# Substitutions in a minibinder against a bacterial nucleotidyltransferase domain protein

The target was a bacterial polymerase beta nucleotidyltransferase domain-containing protein.

Target sequence: MAQRPRALHLEAARQRLEEREQTVLNRNAKLQQQANEEANAMVALIARNYNPRRIYQWGSLLRPGAFKPYSDIDIAIEGVTDAERFFGLLGEVQTLSRFPLDIVQLEKIAPEYADDIRRHGKIVYERE

Starting binder sequence: MTEEEEEEEEVEIAERQMRRAKKYYKDKADLKAVLRYRLKAVNKKLKNPENRKYLKEVFEELMK

Modelled complex:
Amino acid sequence: MAQRPRALHLEAARQRLEEREQTVLNRNAKLQQQANEEANAMVALIARNYNPRRIYQWGSLLRPGAFKPYSDIDIAIEGVTDAERFFGLLGEVQTLSRFPLDIVQLEKIAPEYADDIRRHGKIVYERE
Amino acid sequence: MTEEEEEEEEVEIAERQMRRAKKYYKDKADLKAVLRYRLKAVNKKLKNPENRKYLKEVFEELMK
């Protein structure tokens, strides 16, 4: 039986949806690459200027395809516990990124969250 | 995207990060320091006083 004209319109609509989905995937992949580059620059600056013991990345940036518009760059730091130094660190790295930054001091957050980051995060810098 | 839309997104991001900080930080002094820093940073980007007022209310809620 011949297809009805409405079925042809539905197929065209599906094709447009697929094209829009691919456009979103491509945009998100570019954003994730840019966020990775900025995170790397932040890690290098922190390691150079603040001598931390360790820096971890965690969150959506570690998972391909999980980083979305307005996702945070999530970083955890061990070995920078002085408040004045830590807020100076935040001010410096803020200039390196157009993405939201969520940087935490592992020593000051609840142990269950710190343990989760140590277990599932990626060590991106370690002293020694 | 308009200046107003950009500012609204900044407010949404700041609120999300402040609420995450409340979840992570158990010491009230540490939480207060982090929240004050985030407010200071975002307020530099805000021109609409209603947005500053809203985020101040979020700060007060989280410090209860």

Every structure and binding change described here was predicted by computation, and none was checked by measurement.

## 1. Arginine 38 to leucine

Arg38, in the binder's second helix, formed a salt bridge with the target's Asp102. With leucine in its place, predicted binding was far weaker than for the parent (the best design so far, here the starting one). No reliable bound pose emerged. Leucine cannot pair with a carboxylate, so the lost charge was the likely cause, and the substitution was dropped.

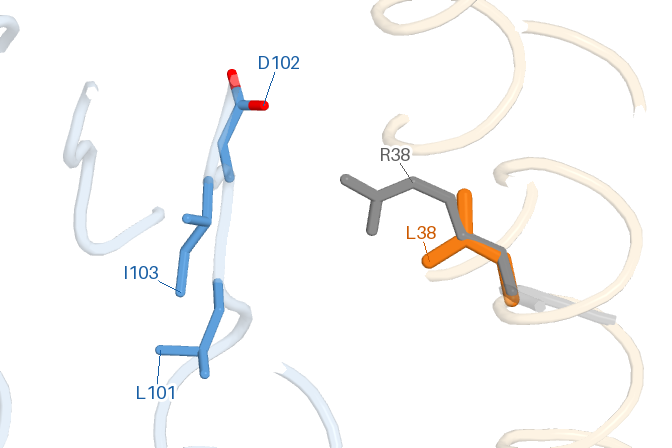
Arginine 38 to leucine, with the old side chain in gray, the new one in orange and the target's Leu101, Asp102 and Ile103 in blue. These views use one predicted model apiece and draw its polar contacts as dashes; the description keeps to bonds found in a majority of the models.

## 2. Lysine 64 to glutamine

Lys64, at the binder's C-terminus, had no lasting contact with the target. The computed verdict on glutamine was a probable wash, and the parent stayed. Gln64 also made no lasting contact, which plausibly explained the indifference. Elsewhere, the binder's Arg20 stopped packing against the target's Asp102, at no evident cost.

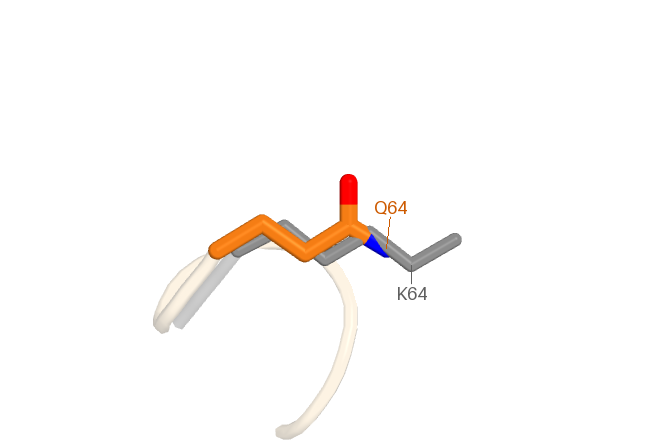
Lysine 64 to glutamine, with no target residue near enough to draw.

## 3. Arginine 16 to leucine and tyrosine 37 to glycine

In the binder's first helix, Arg16 hydrogen-bonded to the backbone of the target's Tyr70 and formed a salt bridge with Asp72. In the second, Tyr37 lay against the target's Phe87 and Leu90 and hydrogen-bonded to the Gly91 backbone. The predicted outcome was a large loss of binding, and the pair was discarded. The complex could not be modelled with confidence. Either missing side chain might have been responsible, and glycine also tends to destabilize helices.

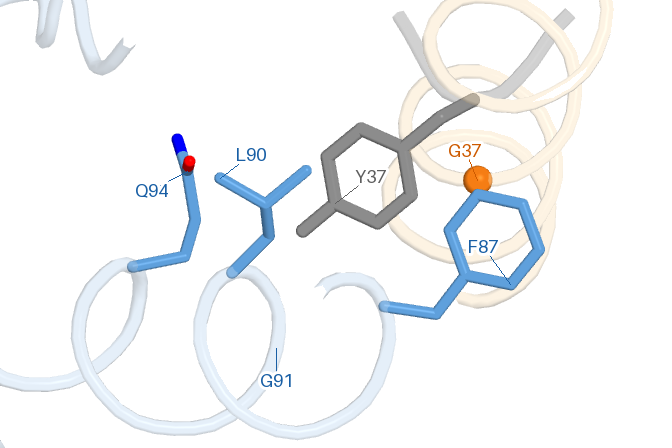
Tyrosine 37 to glycine beside the target's Phe87, Leu90, Gly91 and Gln94.

## 4. Alanine 33 to tryptophan and arginine 38 to isoleucine

Ala33, in the binder's second helix, touched the target's Phe87, while Arg38 paired with Asp102. With both substitutions in place, binding was predicted to be far weaker, so neither was kept. No dependable pose was found. Tryptophan may have crowded Phe87, but losing the charge at position 38 could have been enough, as step 1 suggested.

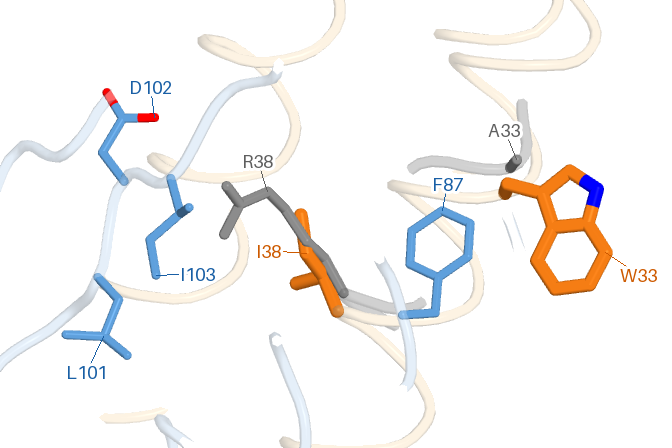
Alanine 33 to tryptophan and arginine 38 to isoleucine near the target's Phe87 and Asp102.

## 5. Aspartate 30 to arginine and arginine 38 to tyrosine

Asp30, in the binder's second helix, rested against the target's Lys108 and formed a salt bridge with it, as Arg38 did with Asp102. The computation pointed to a severe impairment, and the parent stood. The binder's placement became uncertain. Arg30 would have set like charges together and Tyr38 removed a charge pairing, but their effects could not be separated.

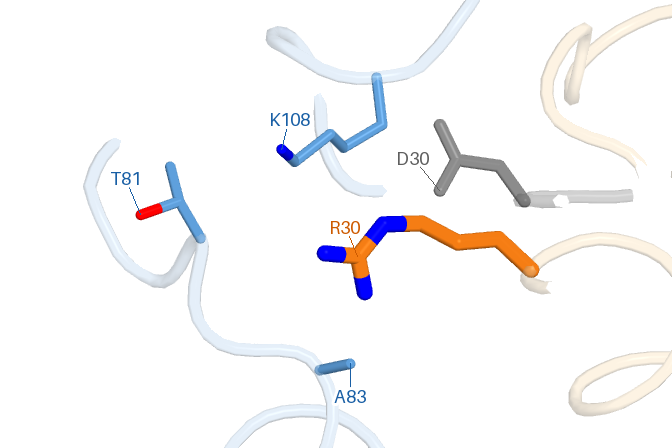
Aspartate 30 to arginine near the target's Thr81, Ala83 and Lys108.

## 6. Glutamine 17 to asparagine

Gln17, in the binder's first helix, hydrogen-bonded to the backbone of the target's Leu101. The modelled outcome of asparagine was a large loss of binding, and it was rejected. No convincing pose remained. Asparagine has the same amide but is one methylene shorter, so it probably could not reach that backbone. It is also a poorer helix former.

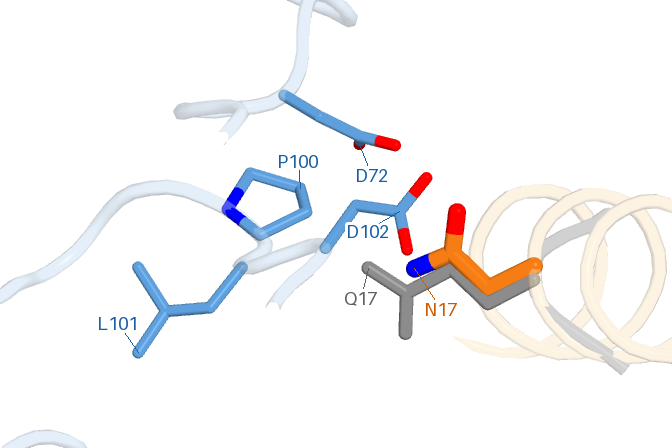
Glutamine 17 to asparagine among the target's Asp72, Pro100, Leu101 and Asp102.

## 7. Arginine 16 to lysine

The binder's Arg16 engaged both the target's Asp72 and its Tyr70 backbone. With lysine in place, predicted binding was weaker, and arginine was retained. Lys16 kept the salt bridge but lost the backbone hydrogen bond. Arginine's broad guanidinium group can serve several partners at once, which lysine's single amine apparently could not do here.

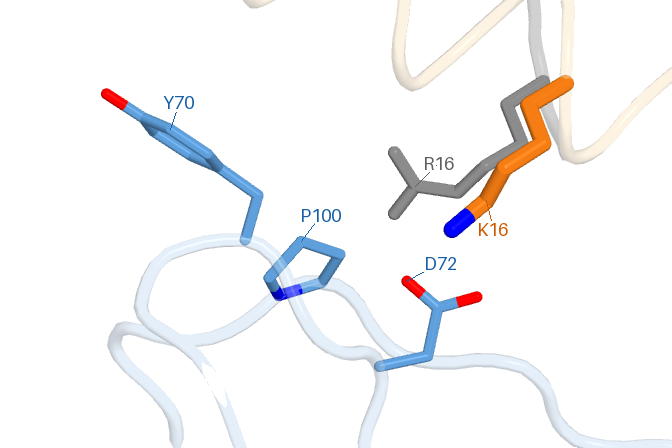
Arginine 16 to lysine beside the target's Tyr70, Asp72 and Pro100.

## 8. Arginine 16 to methionine and valine 34 to phenylalanine

Arg16 linked the binder to the target's Tyr70 and Asp72, and Val34, in the second helix, leaned on the target's Phe87. The pair was computed to be a severe impairment and was set aside. It yielded no trustworthy pose. Methionine offers length without charge, so it probably forfeited arginine's polar contacts, though the bulkier Phe34 may have contributed.

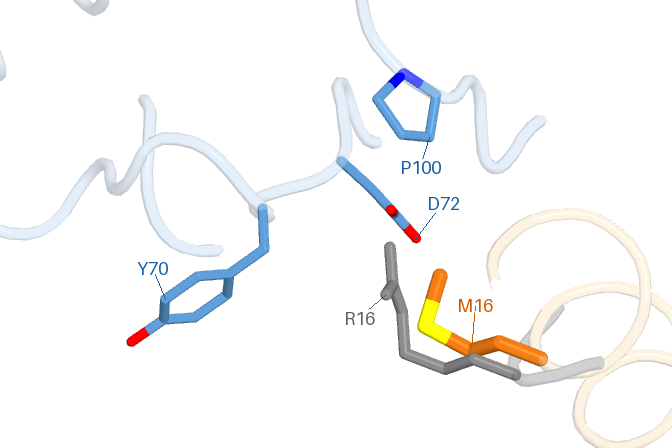
Arginine 16 to methionine near the target's Tyr70, Asp72 and Pro100.

## 9. Tyrosine 24 to lysine and valine 34 to phenylalanine

Tyr24, ending the binder's first helix, nestled against the target's Trp58, Val104, Ile109 and Tyr113, with a backbone hydrogen bond to Ala110. Val34 touched the target's Phe87. The predicted outcome was a loss of binding, and the parent remained.

Lys24 gained a salt bridge to Asp102 but gave up Trp58 and Val104, while Phe34 only grazed Phe87 and Leu90. The binder's Lys26 gained hydrogen bonds to the target's backbone at Glu107 and Lys108. However, its Arg20 lost the Asp74 salt bridge and its packing on Asp102, and its Tyr25 left Ile109. The new polar contacts seemingly did not repay these losses, though neither substitution was tested alone.

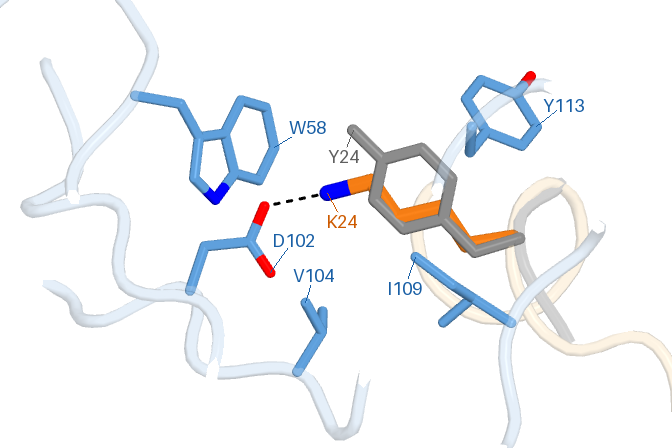
Tyrosine 24 to lysine among the target's Trp58, Asp102, Val104, Ile109 and Tyr113.

## 10. Glutamate 9 to alanine and arginine 20 to serine

In the binder's first helix, Glu9 packed against and hydrogen-bonded to the target's Tyr70, and Arg20 formed salt bridges with Asp72, Asp74 and Asp102. With alanine and serine in place, binding was expected to be weaker, and both were dropped. Ala9 still touched Tyr70 without the hydrogen bond, and Ser20 scarcely reached Asp102. Leaving the aspartate cluster without Arg20 was a plausible cause, but Ala9 may have shared the cost.

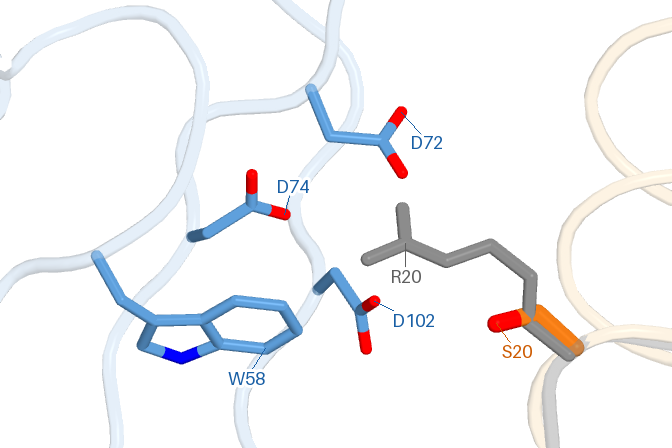
Arginine 20 to serine facing the target's Trp58, Asp72, Asp74 and Asp102.

## 11. Arginine 20 to asparagine and tyrosine 37 to valine

The binder's Arg20 faced the target's aspartate cluster, and Tyr37 contacted its Phe87, Leu90 and Gly91. The computed verdict was a severe impairment, so the parent was kept. No binding pose could be assigned confidently. Asparagine lacks arginine's charge and valine lacks tyrosine's reach and hydroxyl, so both helices may have lost their grip together.

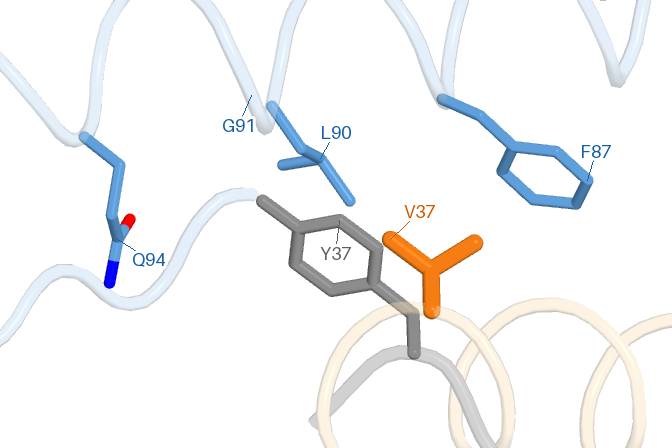
Tyrosine 37 to valine beside the target's Phe87, Leu90, Gly91 and Gln94.

## 12. Methionine 1 to arginine and arginine 38 to leucine

Met1, at the binder's N-terminus, only brushed the target's Tyr70, while Arg38 paired with Asp102. The predicted outcome was a large loss of binding, and neither substitution was adopted. The model offered no credible pose. Leu38 alone had done the same in step 1, so Arg1 evidently provided no rescue.

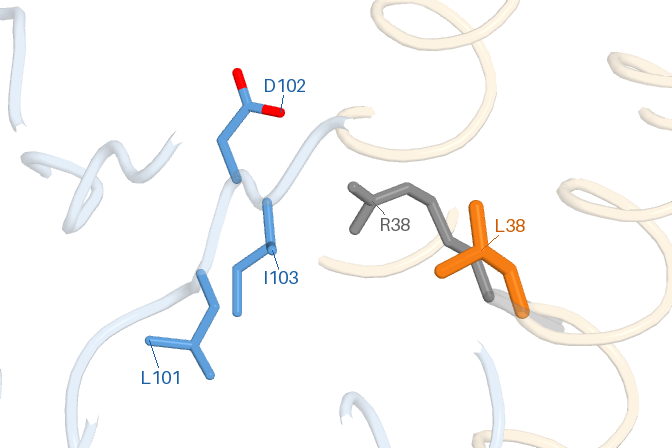
Arginine 38 to leucine beside the target's Leu101, Asp102 and Ile103.

## 13. Arginine 38 to lysine

The binder's Arg38 formed its salt bridge with the target's Asp102. With lysine in place, predicted binding was stronger, and this variant became the parent. Lys38 preserved the salt bridge, supporting the idea that this position needed a positive charge. The contacts did not explain its advantage over arginine.

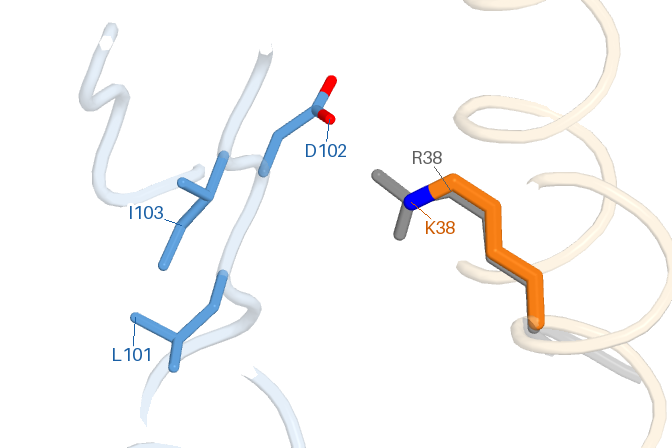
Arginine 38 to lysine beside the target's Leu101, Asp102 and Ile103.

## 14. Isoleucine 13 to leucine and lysine 26 to histidine

Ile13, in the binder's first helix, sat against the target's Pro100, and Lys26, in the loop between the helices, against Ala110. The computation indicated a probable impairment, leaving the Lys38 parent in place. Both new residues kept the same partners, so the contacts gave no explanation, and neither substitution could be singled out.

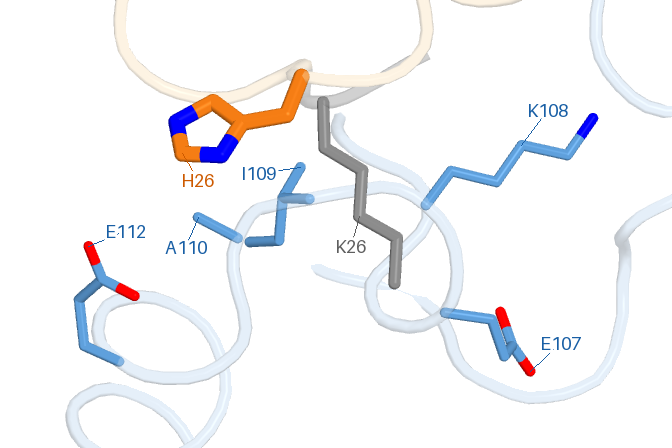
Lysine 26 to histidine near the target's Glu107, Lys108, Ile109, Ala110 and Glu112.

## 15. Tyrosine 24 to phenylalanine and alanine 41 to glutamine

In this parent, the binder's Tyr24 touched the target's Trp58, Ile109 and Tyr113 and bonded backbone to backbone with Ala110. Ala41, in the second helix, had no persistent target contact. The predicted outcome was a gain in binding, and both substitutions joined Lys38 in the new parent.

Phe24 kept those contacts and recovered one with Val104, seen in the starting design, while Gln41 reached the target's Gln94. The binder's Gln17 now also packed against Asp102, and its Arg20 against Trp58. A ring without a hydroxyl may have suited the hydrophobic patch, and glutamine may have usefully extended the interface, but the credit could not be divided.

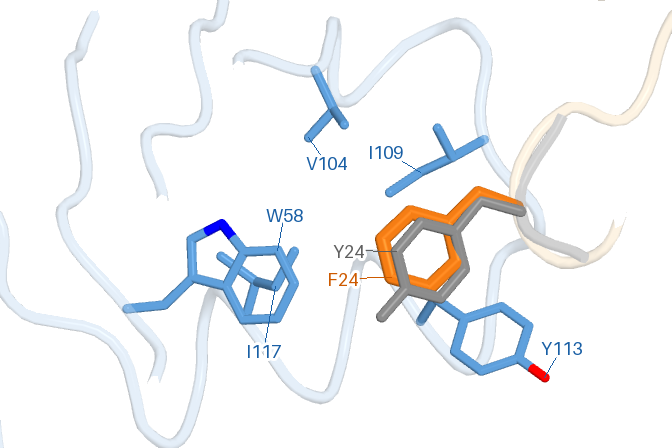
Tyrosine 24 to phenylalanine among the target's Trp58, Val104, Ile109, Tyr113 and Ile117.

## 16. Alanine 33 to glycine

The binder's Ala33 rested on the target's Phe87. With glycine in place, predicted binding was about the same, and the parent was retained. Gly33 made only glancing contact with Phe87, suggesting that the methyl group had contributed little.

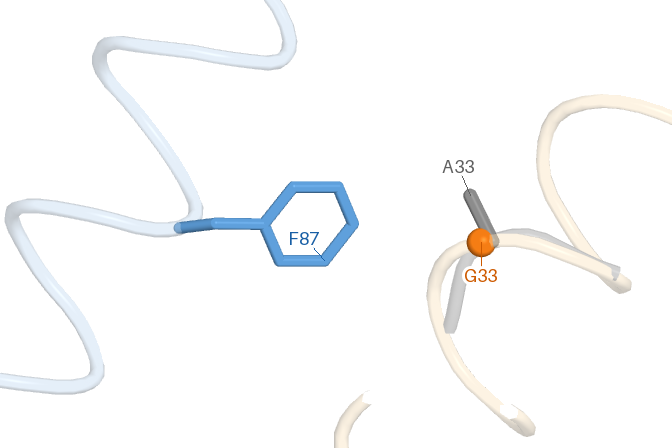
Alanine 33 to glycine beside the target's Phe87.

## 17. Tyrosine 25 to proline

Tyr25, in the binder's connecting loop, lay against the target's Lys108 and Ile109 and hydrogen-bonded to the Gln105 backbone. Proline was computed to be a severe impairment and was not kept. No well-supported pose was obtained. Proline removed the aromatic ring and hydroxyl, and its rigidity may have distorted the loop.

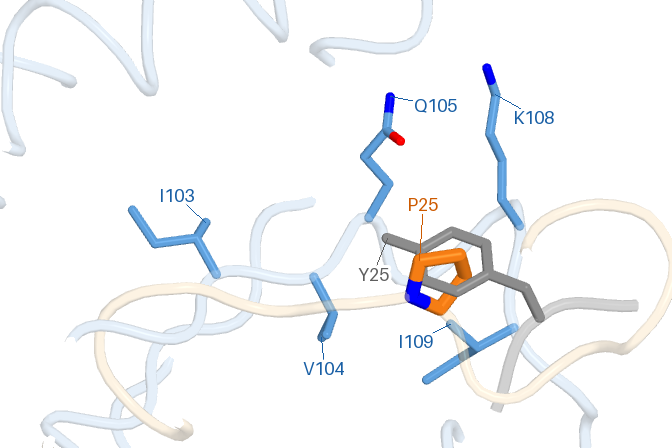
Tyrosine 25 to proline, with the variant laid onto the parent's pose, near the target's Val104, Gln105, Lys108 and Ile109.

## The best design and what the target favored

The best design came from step 15 and carried Phe24, Lys38 and Gln41. Its predicted binding was far stronger than the starting design's, with a confidently modelled interface.

Final binder sequence: MTEEEEEEEEVEIAERQMRRAKKFYKDKADLKAVLRYKLKQVNKKLKNPENRKYLKEVFEELMK

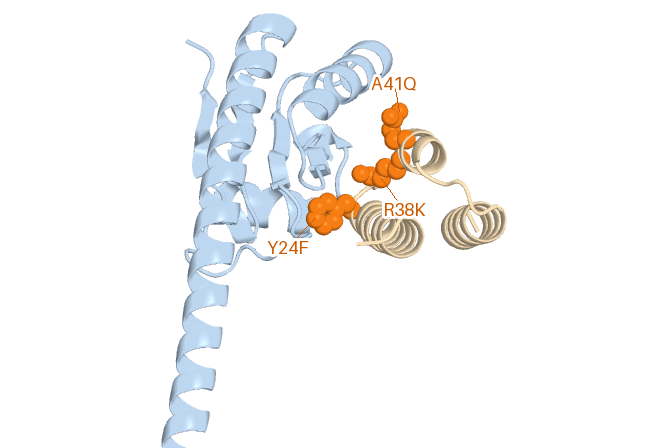
The whole final complex, with the target in pale blue, the binder in pale orange and the side chains that differ from the start as orange spheres.

The predictions favored positive charge facing the target's Asp72, Asp74 and Asp102: arginine at binder positions 16 and 20, and lysine over arginine at 38. They also favored side chains able to reach the target's backbone, notably the binder's Gln17 and Arg16.

Aromatic binder residues carried much of the modelled packing: Phe24 against the target's Trp58, Val104, Ile109 and Tyr113, Tyr25 against Lys108 and Ile109, and Tyr37 against Phe87 and Leu90. The binder's Asp30 complemented Lys108, and Gln41 met Gln94. Positions 20, 24, 30, 37 and 41 were only changed alongside others, so their preferences were less certain. Position 33 tolerated glycine, and position 64 glutamine.

The predictions argued most clearly against an uncharged residue at binder position 38, a shorter amide at 17, lysine at 16 and proline at 25. More tentatively, they disfavored shrinking Arg20 or Tyr37, reversing the charge at 30, or replacing the ring at 24 with lysine.